A phenylalanine on one of the target's helices, beside the edge of a β-sheet, was the most distinctive residue of this site. The target was a SprT-like family protein from Aquiluna, possibly a single domain of it, and the binder was an 88-residue minibinder. Every structure and every effect described here was computed, with predicted complexes judged at their interface, and none was measured.

The target sequence: MQERVIELAAKLFQQHGIVNYSFGFDRAIRRAGVCNYRDKRITLSKHLVLTGDLHQIEQVLLHEIAHALCGEGAGHGAIWKNKATELGYLHQRIDGNQIARESARYLGVCPGGHEHFRSRKPTSLLSCKHCAPKFSRRHLIDWSLR

The starting binder: QRLFNFSVKNDGWVLVDDPEIASRIIRVASRLLKEEGDELAFRQDGDIIEFYPANGDREPIMLLDNKGRLLIAFSYAEAFLKALEEEQ

Backbone model:
Amino acid sequence: MQERVIELAAKLFQQHGIVNYSFGFDRAIRRAGVCNYRDKRITLSKHLVLTGDLHQIEQVLLHEIAHALCGEGAGHGAIWKNKATELGYLHQRIDGNQIARESARYLGVCPGGHEHFRSRKPTSLLSCKHCAPKFSRRHLIDWSLR
Amino acid sequence: QRLFNFSVKNDGWVLVDDPEIASRIIRVASRLLKEEGDELAFRQDGDIIEFYPANGDREPIMLLDNKGRLLIAFSYAEAFLKALEEEQ
Repeated sequence: MQERVIELAAKLFQQHGIVNYSFGFDRAIRRAGVCNYRDKRITLSKHLVLTGDLHQIEQVLLHEIAHALCGEGAGHGAIWKNKATELGYLHQRIDGNQIARESARYLGVCPGGHEHFRSRKPTSLLSCKHCAPKFSRRHLIDWSLR
Repeated sequence: QRLFNFSVKNDGWVLVDDPEIASRIIRVASRLLKEEGDELAFRQDGDIIEFYPANGDREPIMLLDNKGRLLIAFSYAEAFLKALEEEQ
């Protein structure tokens, strides 16, 4: 996955005219990406890379590239927002359930008929939180490949 | 064994002028560095992207121009090209 991300980042740097910036990875837990104006460096968290979600990774990259292009003083103001839109950043608060539903390879169905979506087969037993807030063997989710 | 369209430059670089093959070599380099406990990183210098191992002196091992042509440092070229052939 990192090999796909480094290639994507290089392509985006060339496409959008970012100049004199470097790119690499970091181990940040609380930030998906960082634009360091002083060092002229964009980094992505390895935790984001491990999700394997190239669409989300690209969106984080575009967000940081817009910061590099607009400069430190723009923050998240109108200049930054317009540039980010121009680059293809969607500005959406992405509903995690909707993304999981649309992109998930696995469908889970509980005895109550509620649907759950995951990109990977769960490694542990999960129960439906809609049916009961605490784990319950009565509400175990049955997973299958879509 | 597949033959790629390459040329050898006198300056110690191997030219890959096919953007699709260049893209694949970049991914191979990233994977091989990760297997050795390192990582591929890059910096943009004008219209050129300089790829380098993140650990060490950051000496570039590949250069990518804005037309998708890739130069590979001679000391890395054999390993990267061999690994590319094995990905078939």

That phenylalanine was the target's F13, and it shared its helix with E3, I6, E7, A10 and Q14. The binder laid its second helix near the two glutamates and paired its second strand with the target's strand at Y21 and F23. Each design mutated the best binder so far, which we will call the baseline.

We began with F6Y and S23V. The binder's F6, in its first helix, had no steady target contact, while S23, in the second, hydrogen-bonded to the target's E7. The pair was predicted to weaken binding greatly, and the binder could not be placed reliably. Valine has no hydroxyl to offer a glutamate, though the tyrosine may also have disturbed the binder's fold.

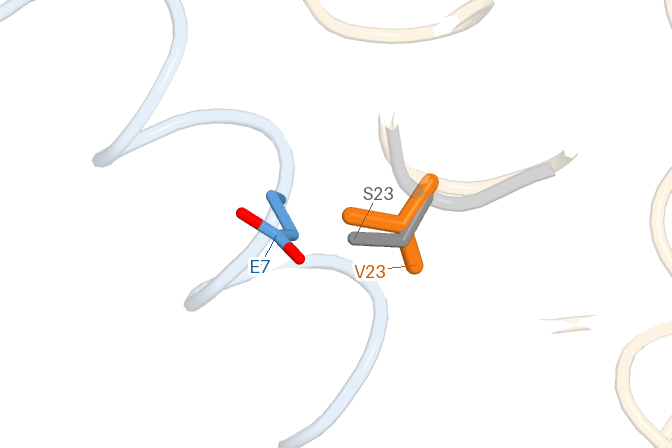
S23V is shown near the target's E7, with the old side chain gray, the new one orange and target residues blue. The close-ups each come from a single predicted structure, whose polar contacts are dashed; the text goes by what most predictions agree on, which may be fewer bonds.

Next came A41P, at a second-strand alanine that only grazed the target's I6, F23 and G24. This was computed to be highly unfavorable, leaving no trustworthy docking. Proline lacks a backbone NH and fits poorly within a strand, so it probably distorted the segment that paired with the target.

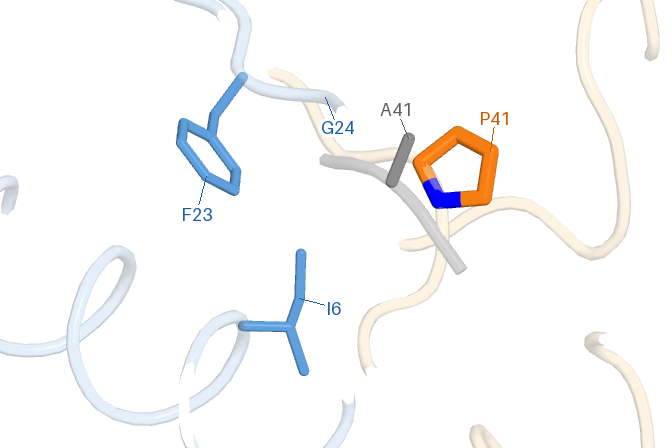
A41P is overlaid on the baseline pose beside the target's I6, F23 and G24.

I26K and F42R followed. The binder's helical I26 brushed the target's I6. Its F42, on the second strand, nestled among the target's I6, A9, A10, F13 and F23, and made a backbone hydrogen bond with F23. Binding was predicted to weaken sharply, with no dependable pose. Both mutations brought charge toward a nonpolar patch, where shedding water would likely be costly.

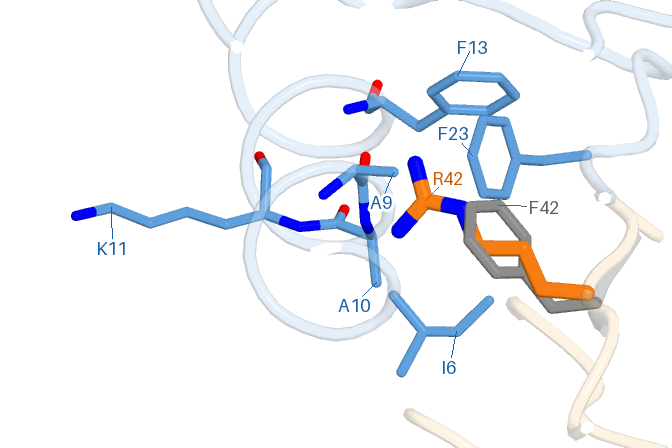
F42R is overlaid on the baseline pose among the target's I6, A9, A10, F13 and F23.

R27Y and S30H both changed the second helix. R27 had lain against the target's E3 and E7, forming a salt bridge with E7, and S30 had touched E3. The result was computed to be strongly unfavorable, and the binder's placement became uncertain. Losing the positive charge could explain this, as could crowding by two new rings.

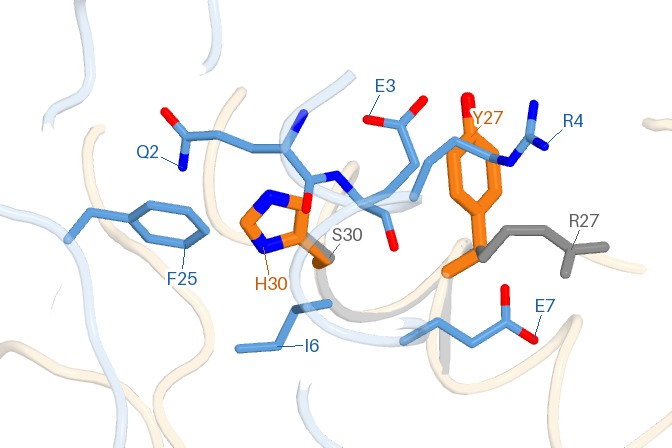
R27Y and S30H are overlaid on the baseline pose near the target's E3, I6 and E7.

Q44H and D45E sat at the end of the second strand. Q44 had rested on the target's F13 and made backbone hydrogen bonds with N20 and Y21, while D45 had skimmed N20. Predicted binding was essentially unchanged, so the baseline stayed. H44 kept those contacts, reached the target's G17 and I18, and hydrogen-bonded to the I18 backbone, while E45 remained peripheral. The extra contacts brought no evident benefit.

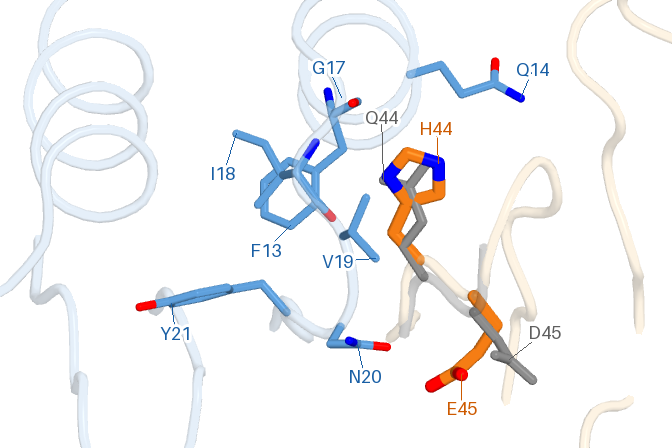
Q44H and D45E are shown with the target's F13, G17, I18, N20 and Y21.

Then came E39M and L40K. The binder's loop residue E39 had formed a salt bridge with the target's K46, and L40, on the second strand, had leaned on the target's I6. These mutations were predicted to weaken binding severely, and no convincing complex emerged. They removed a charge pair and put a charge beside a hydrophobic residue, either of which might have been responsible.

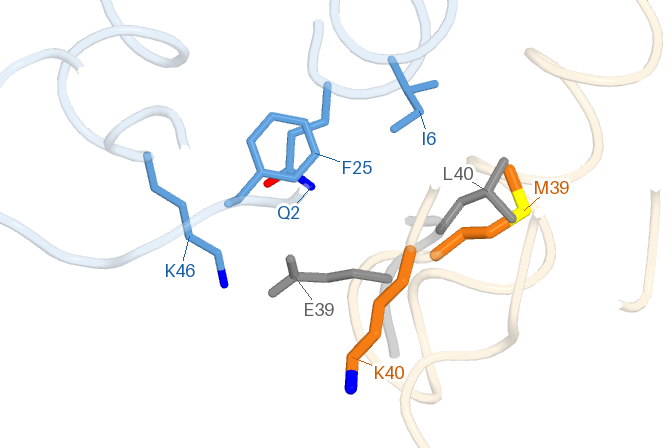
L40K and E39M are overlaid on the baseline pose near the target's Q2, I6 and K46.

A41W and F42D replaced the lightly touching alanine and the phenylalanine seated between the target's helix and strand. The computed effect was very unfavorable, without a credible pose. Aspartate was probably ill suited to that oily pocket, although the bulky tryptophan could have contributed.

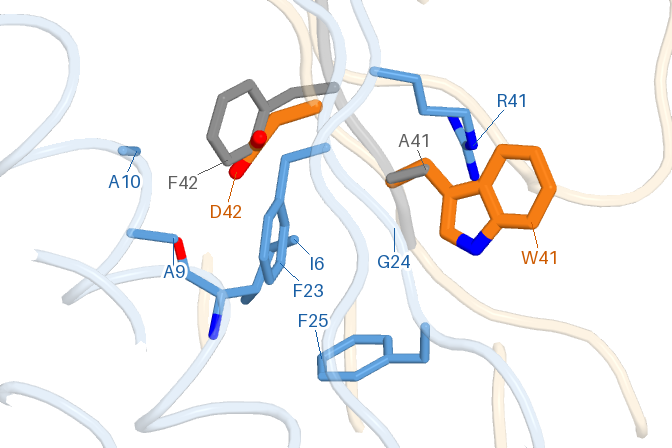
F42D and A41W are overlaid on the baseline pose with the target's I6, A10, F23 and G24.

F42E changed the same phenylalanine alone, removing the ring that touched the target's F13 and F23. It was predicted to weaken binding drastically, and the docking was again unreliable. Here one mutation was enough, suggesting that the pocket could not compensate for a buried carboxylate and the lost hydrophobic surface.

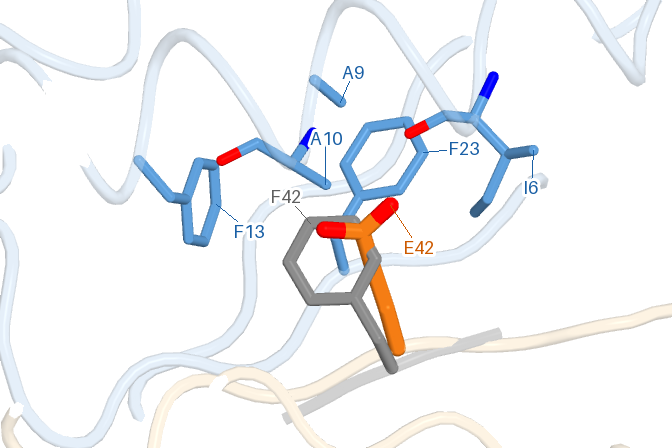
F42E is overlaid on the baseline pose amid the target's I6, A9, A10, F13 and F23.

R27N replaced only the arginine that spanned the target's E3 and E7. This was computed to be deeply unfavorable, with the binder's position left in doubt. Asparagine is short and neutral. Since the earlier tyrosine was also uncharged, the simplest inference was that this acidic patch wanted a long, positive partner.

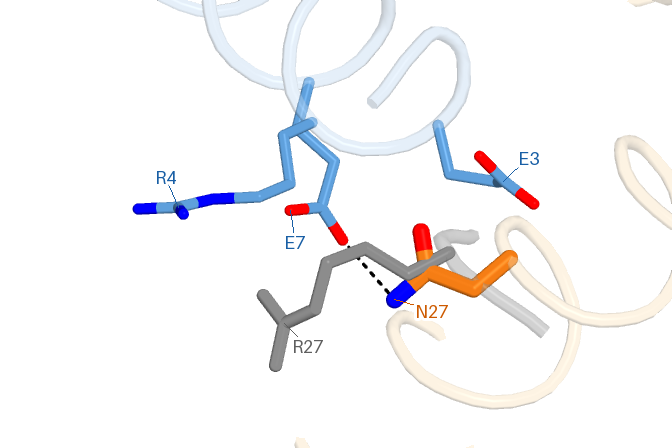
R27N is shown facing the target's E3, R4 and E7.

L40G and F42I altered two second-strand residues that both contacted the target's I6. Predicted binding weakened markedly, and no pose could be trusted. Glycine removed a side chain and likely loosened the strand, while isoleucine, though hydrophobic, may have filled the pocket less well than a flat ring.

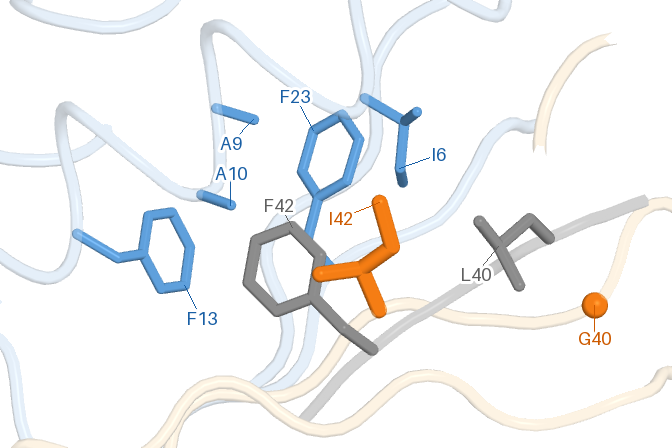
F42I and L40G are overlaid on the baseline pose by the target's I6, A10, F13 and F23.

S30Y and F42L changed the serine beside the target's E3 and, again, the phenylalanine in the pocket. The combination was computed to be unfavorable, less severely than the preceding design, though its placement was also uncertain. Tyrosine may have crowded the helix contact, or leucine may have underfilled the pocket.

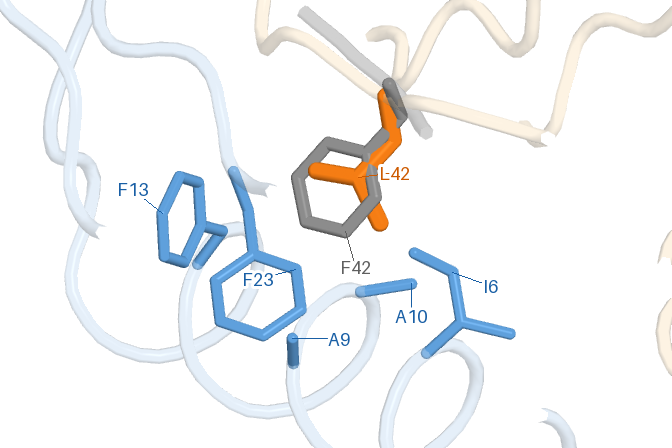
F42L is shown among the target's I6, A9, A10, F13 and F23.

I49V shortened a third-strand isoleucine that lay against the target's A10 and Q14. It was predicted to weaken binding substantially, and the binder found no reliable position. The contacts did not explain so large a response to losing one carbon. The starting binder was still our baseline.

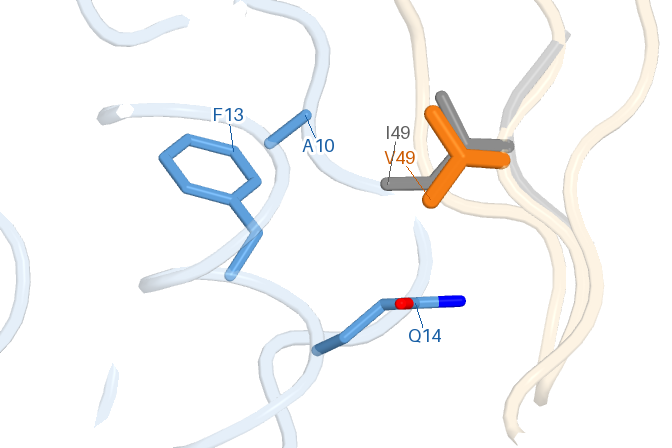
I49V is shown near the target's A10, F13 and Q14.

The next design combined L32V and Q44M. L32, in the second helix, had no persistent target contact, and Q44 was the strand residue resting on the target's F13. Together they were predicted to strengthen binding greatly, and this became the baseline.

V32 still made no steady contact. M44 lay against the target's F13, I18 and V19, keeping the backbone bond to Y21 but not the one to N20. The binder's G46 gained a backbone bond with the target's V19, and its R31 formed a salt bridge with the target's E3. A flexible, nonpolar methionine plausibly suited that hydrophobic corner, but V32 might have helped the helix settle, so neither could take the credit alone.

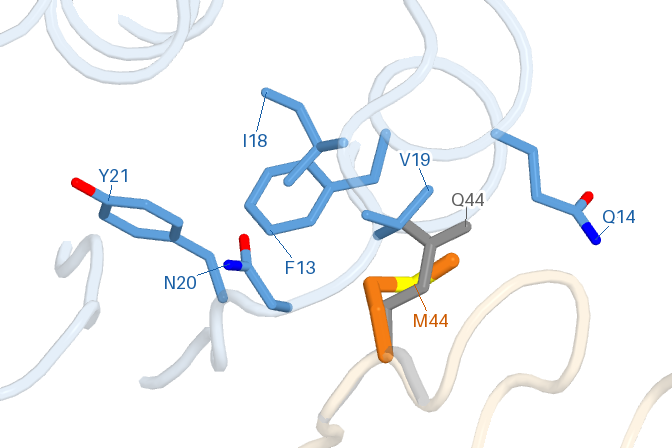
Q44M is shown with the target's F13, I18, V19, N20 and Y21.

On this baseline we saw I49V again, at the isoleucine touching the target's A10 and Q14. It was computed to be favorable and was carried forward. Valine kept both contacts, while the binder's E39 gained a hydrogen bond to the target's Q2 and its D47 gained one, involving backbone, with Q14. The same mutation had thus given opposite outcomes. Perhaps V32 and M44 had secured the complex enough for a smaller side chain to allow a useful adjustment.

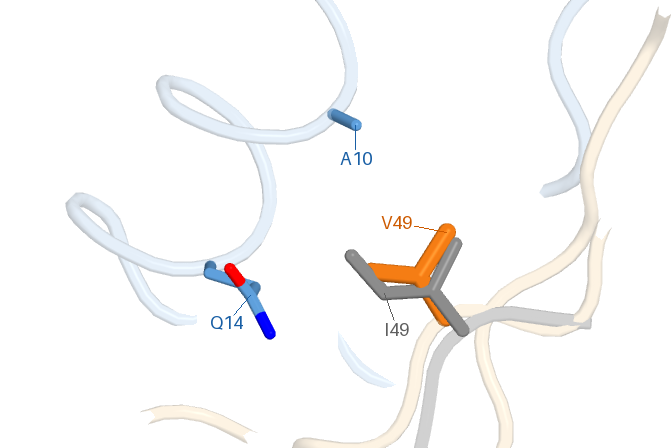
I49V is shown against the target's A10 and Q14.

F42L and R43H changed the pocket phenylalanine and the adjacent arginine, which touched the target's S22. A large weakening of binding was predicted. L42 retained the phenylalanine's partners, and H43 touched the target's N20 and S22. The binder's M44 regained the backbone bond to N20 and its F51 reached the target's I6, but G46 lost its bond to V19. Leucine may have touched the same residues less snugly, although the histidine could also have shifted the strand pairing.

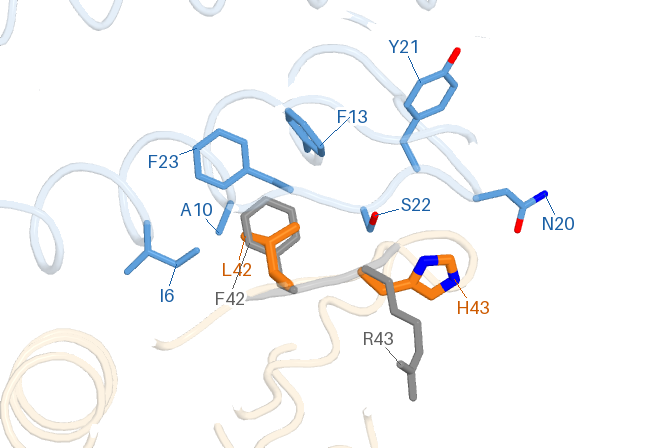
F42L and R43H are shown with the target's I6, A10, F13, N20, S22 and F23.

A41I and L64Y enlarged two residues with only glancing contacts, A41 near the target's I6, F23 and G24, and L64, on the fourth strand, near Q14. The computed effect was about neutral, and neither was kept. I41 settled against the target's G24, Y64 contacted Q14 and made a hydrogen bond involving backbone, and the binder's I26 reached the target's E7. These positions seemed to tolerate more bulk without profiting from it.

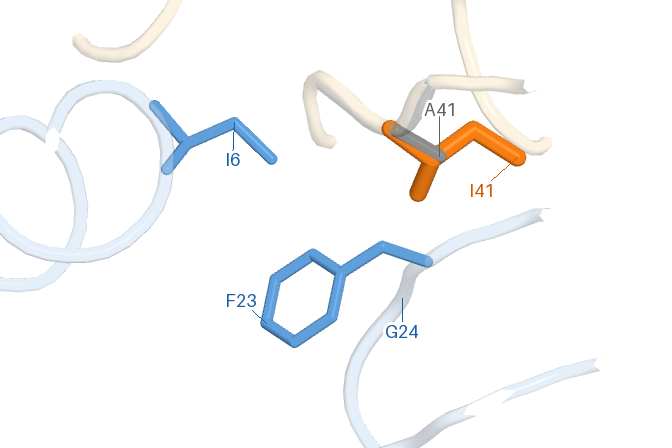
A41I is shown beside the target's I6, F23 and G24.

K34L and L40M came next. K34, in the second helix, had only just reached the target's Q2, and L40 had rested on I6. The pair was predicted to strengthen binding, and it became the baseline. L34 now lay against Q2, M40 kept the I6 contact, and the binder's F51 joined it there, although E39 lost its hydrogen bond to Q2. Closer nonpolar packing at this end of the target's helix was a plausible reason, but the two contributions could not be separated.

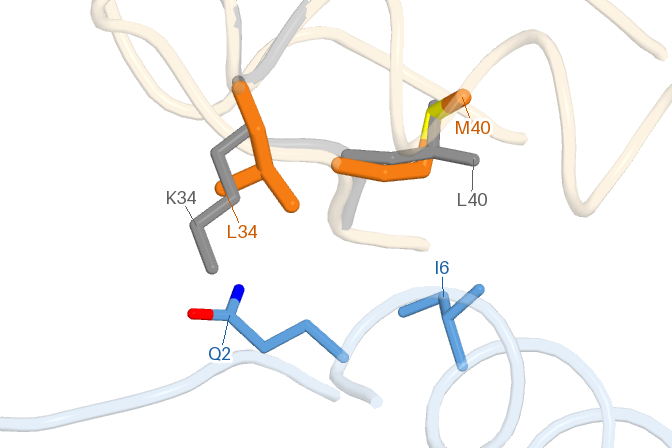
L40M and K34L are shown with the target's Q2 and I6.

M40Y then replaced the methionine lying on the target's I6. It was computed to be strongly unfavorable. Tyrosine still touched I6, but the binder's R31 lost its salt bridge with the target's E3. The larger, stiffer ring may have nudged the neighboring helix out of position.

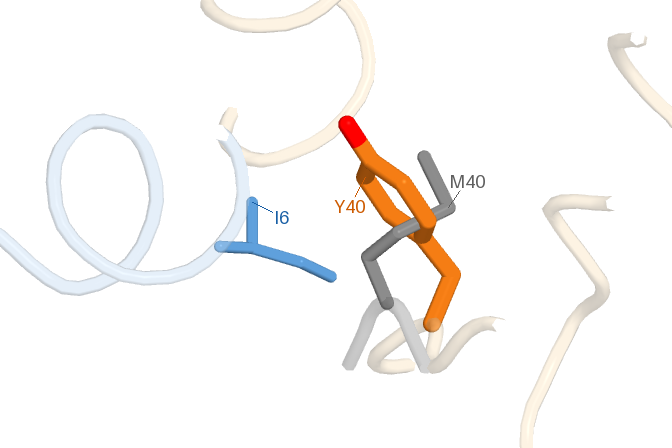
M40Y is shown next to the target's I6.

The best design overall was therefore the one carrying L32V, K34L, L40M, Q44M and I49V. It was predicted to bind far more strongly than the start, with a confidently modelled interface.

The final binder: QRLFNFSVKNDGWVLVDDPEIASRIIRVASRVLLEEGDEMAFRMDGDIVEFYPANGDREPIMLLDNKGRLLIAFSYAEAFLKALEEEQ

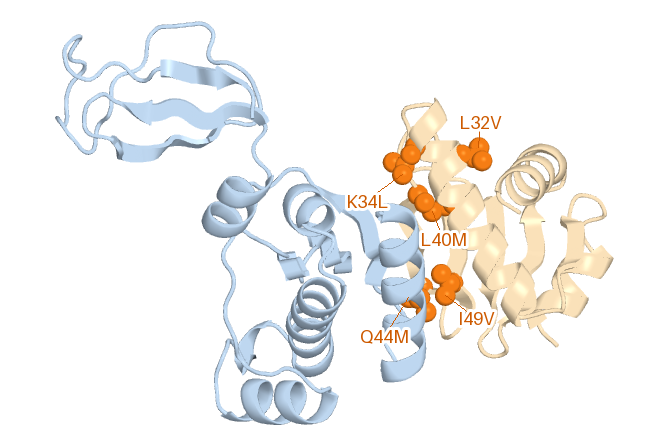
The whole final complex is shown with the target pale blue, the binder pale orange and the side chains that differ from the start as orange spheres.

So what did this target want? The predictions favored a hydrophobic center on a strand able to pair with the target's Y21 and F23. Phenylalanine at binder position 42 filled the pocket beside the target's F13, and every design that replaced it fared worse. Around it, the favored set was methionine at 40 against the target's I6, leucine at 34 against Q2, and methionine at 44 against F13, I18 and V19, each introduced with a second mutation. Valine at 49 was favored only once V32 and M44 were present.

At the rim, the predictions favored complementary polar groups: the binder's R27 and S23 for the target's E7, R31 for E3, and E39 for K46. They argued against charge in the hydrophobic center, proline in the pairing strand, tyrosine at 40 and loss of the arginine at 27, and more tentatively against rings at 30. Additional contacts alone were no guarantee of stronger predicted binding.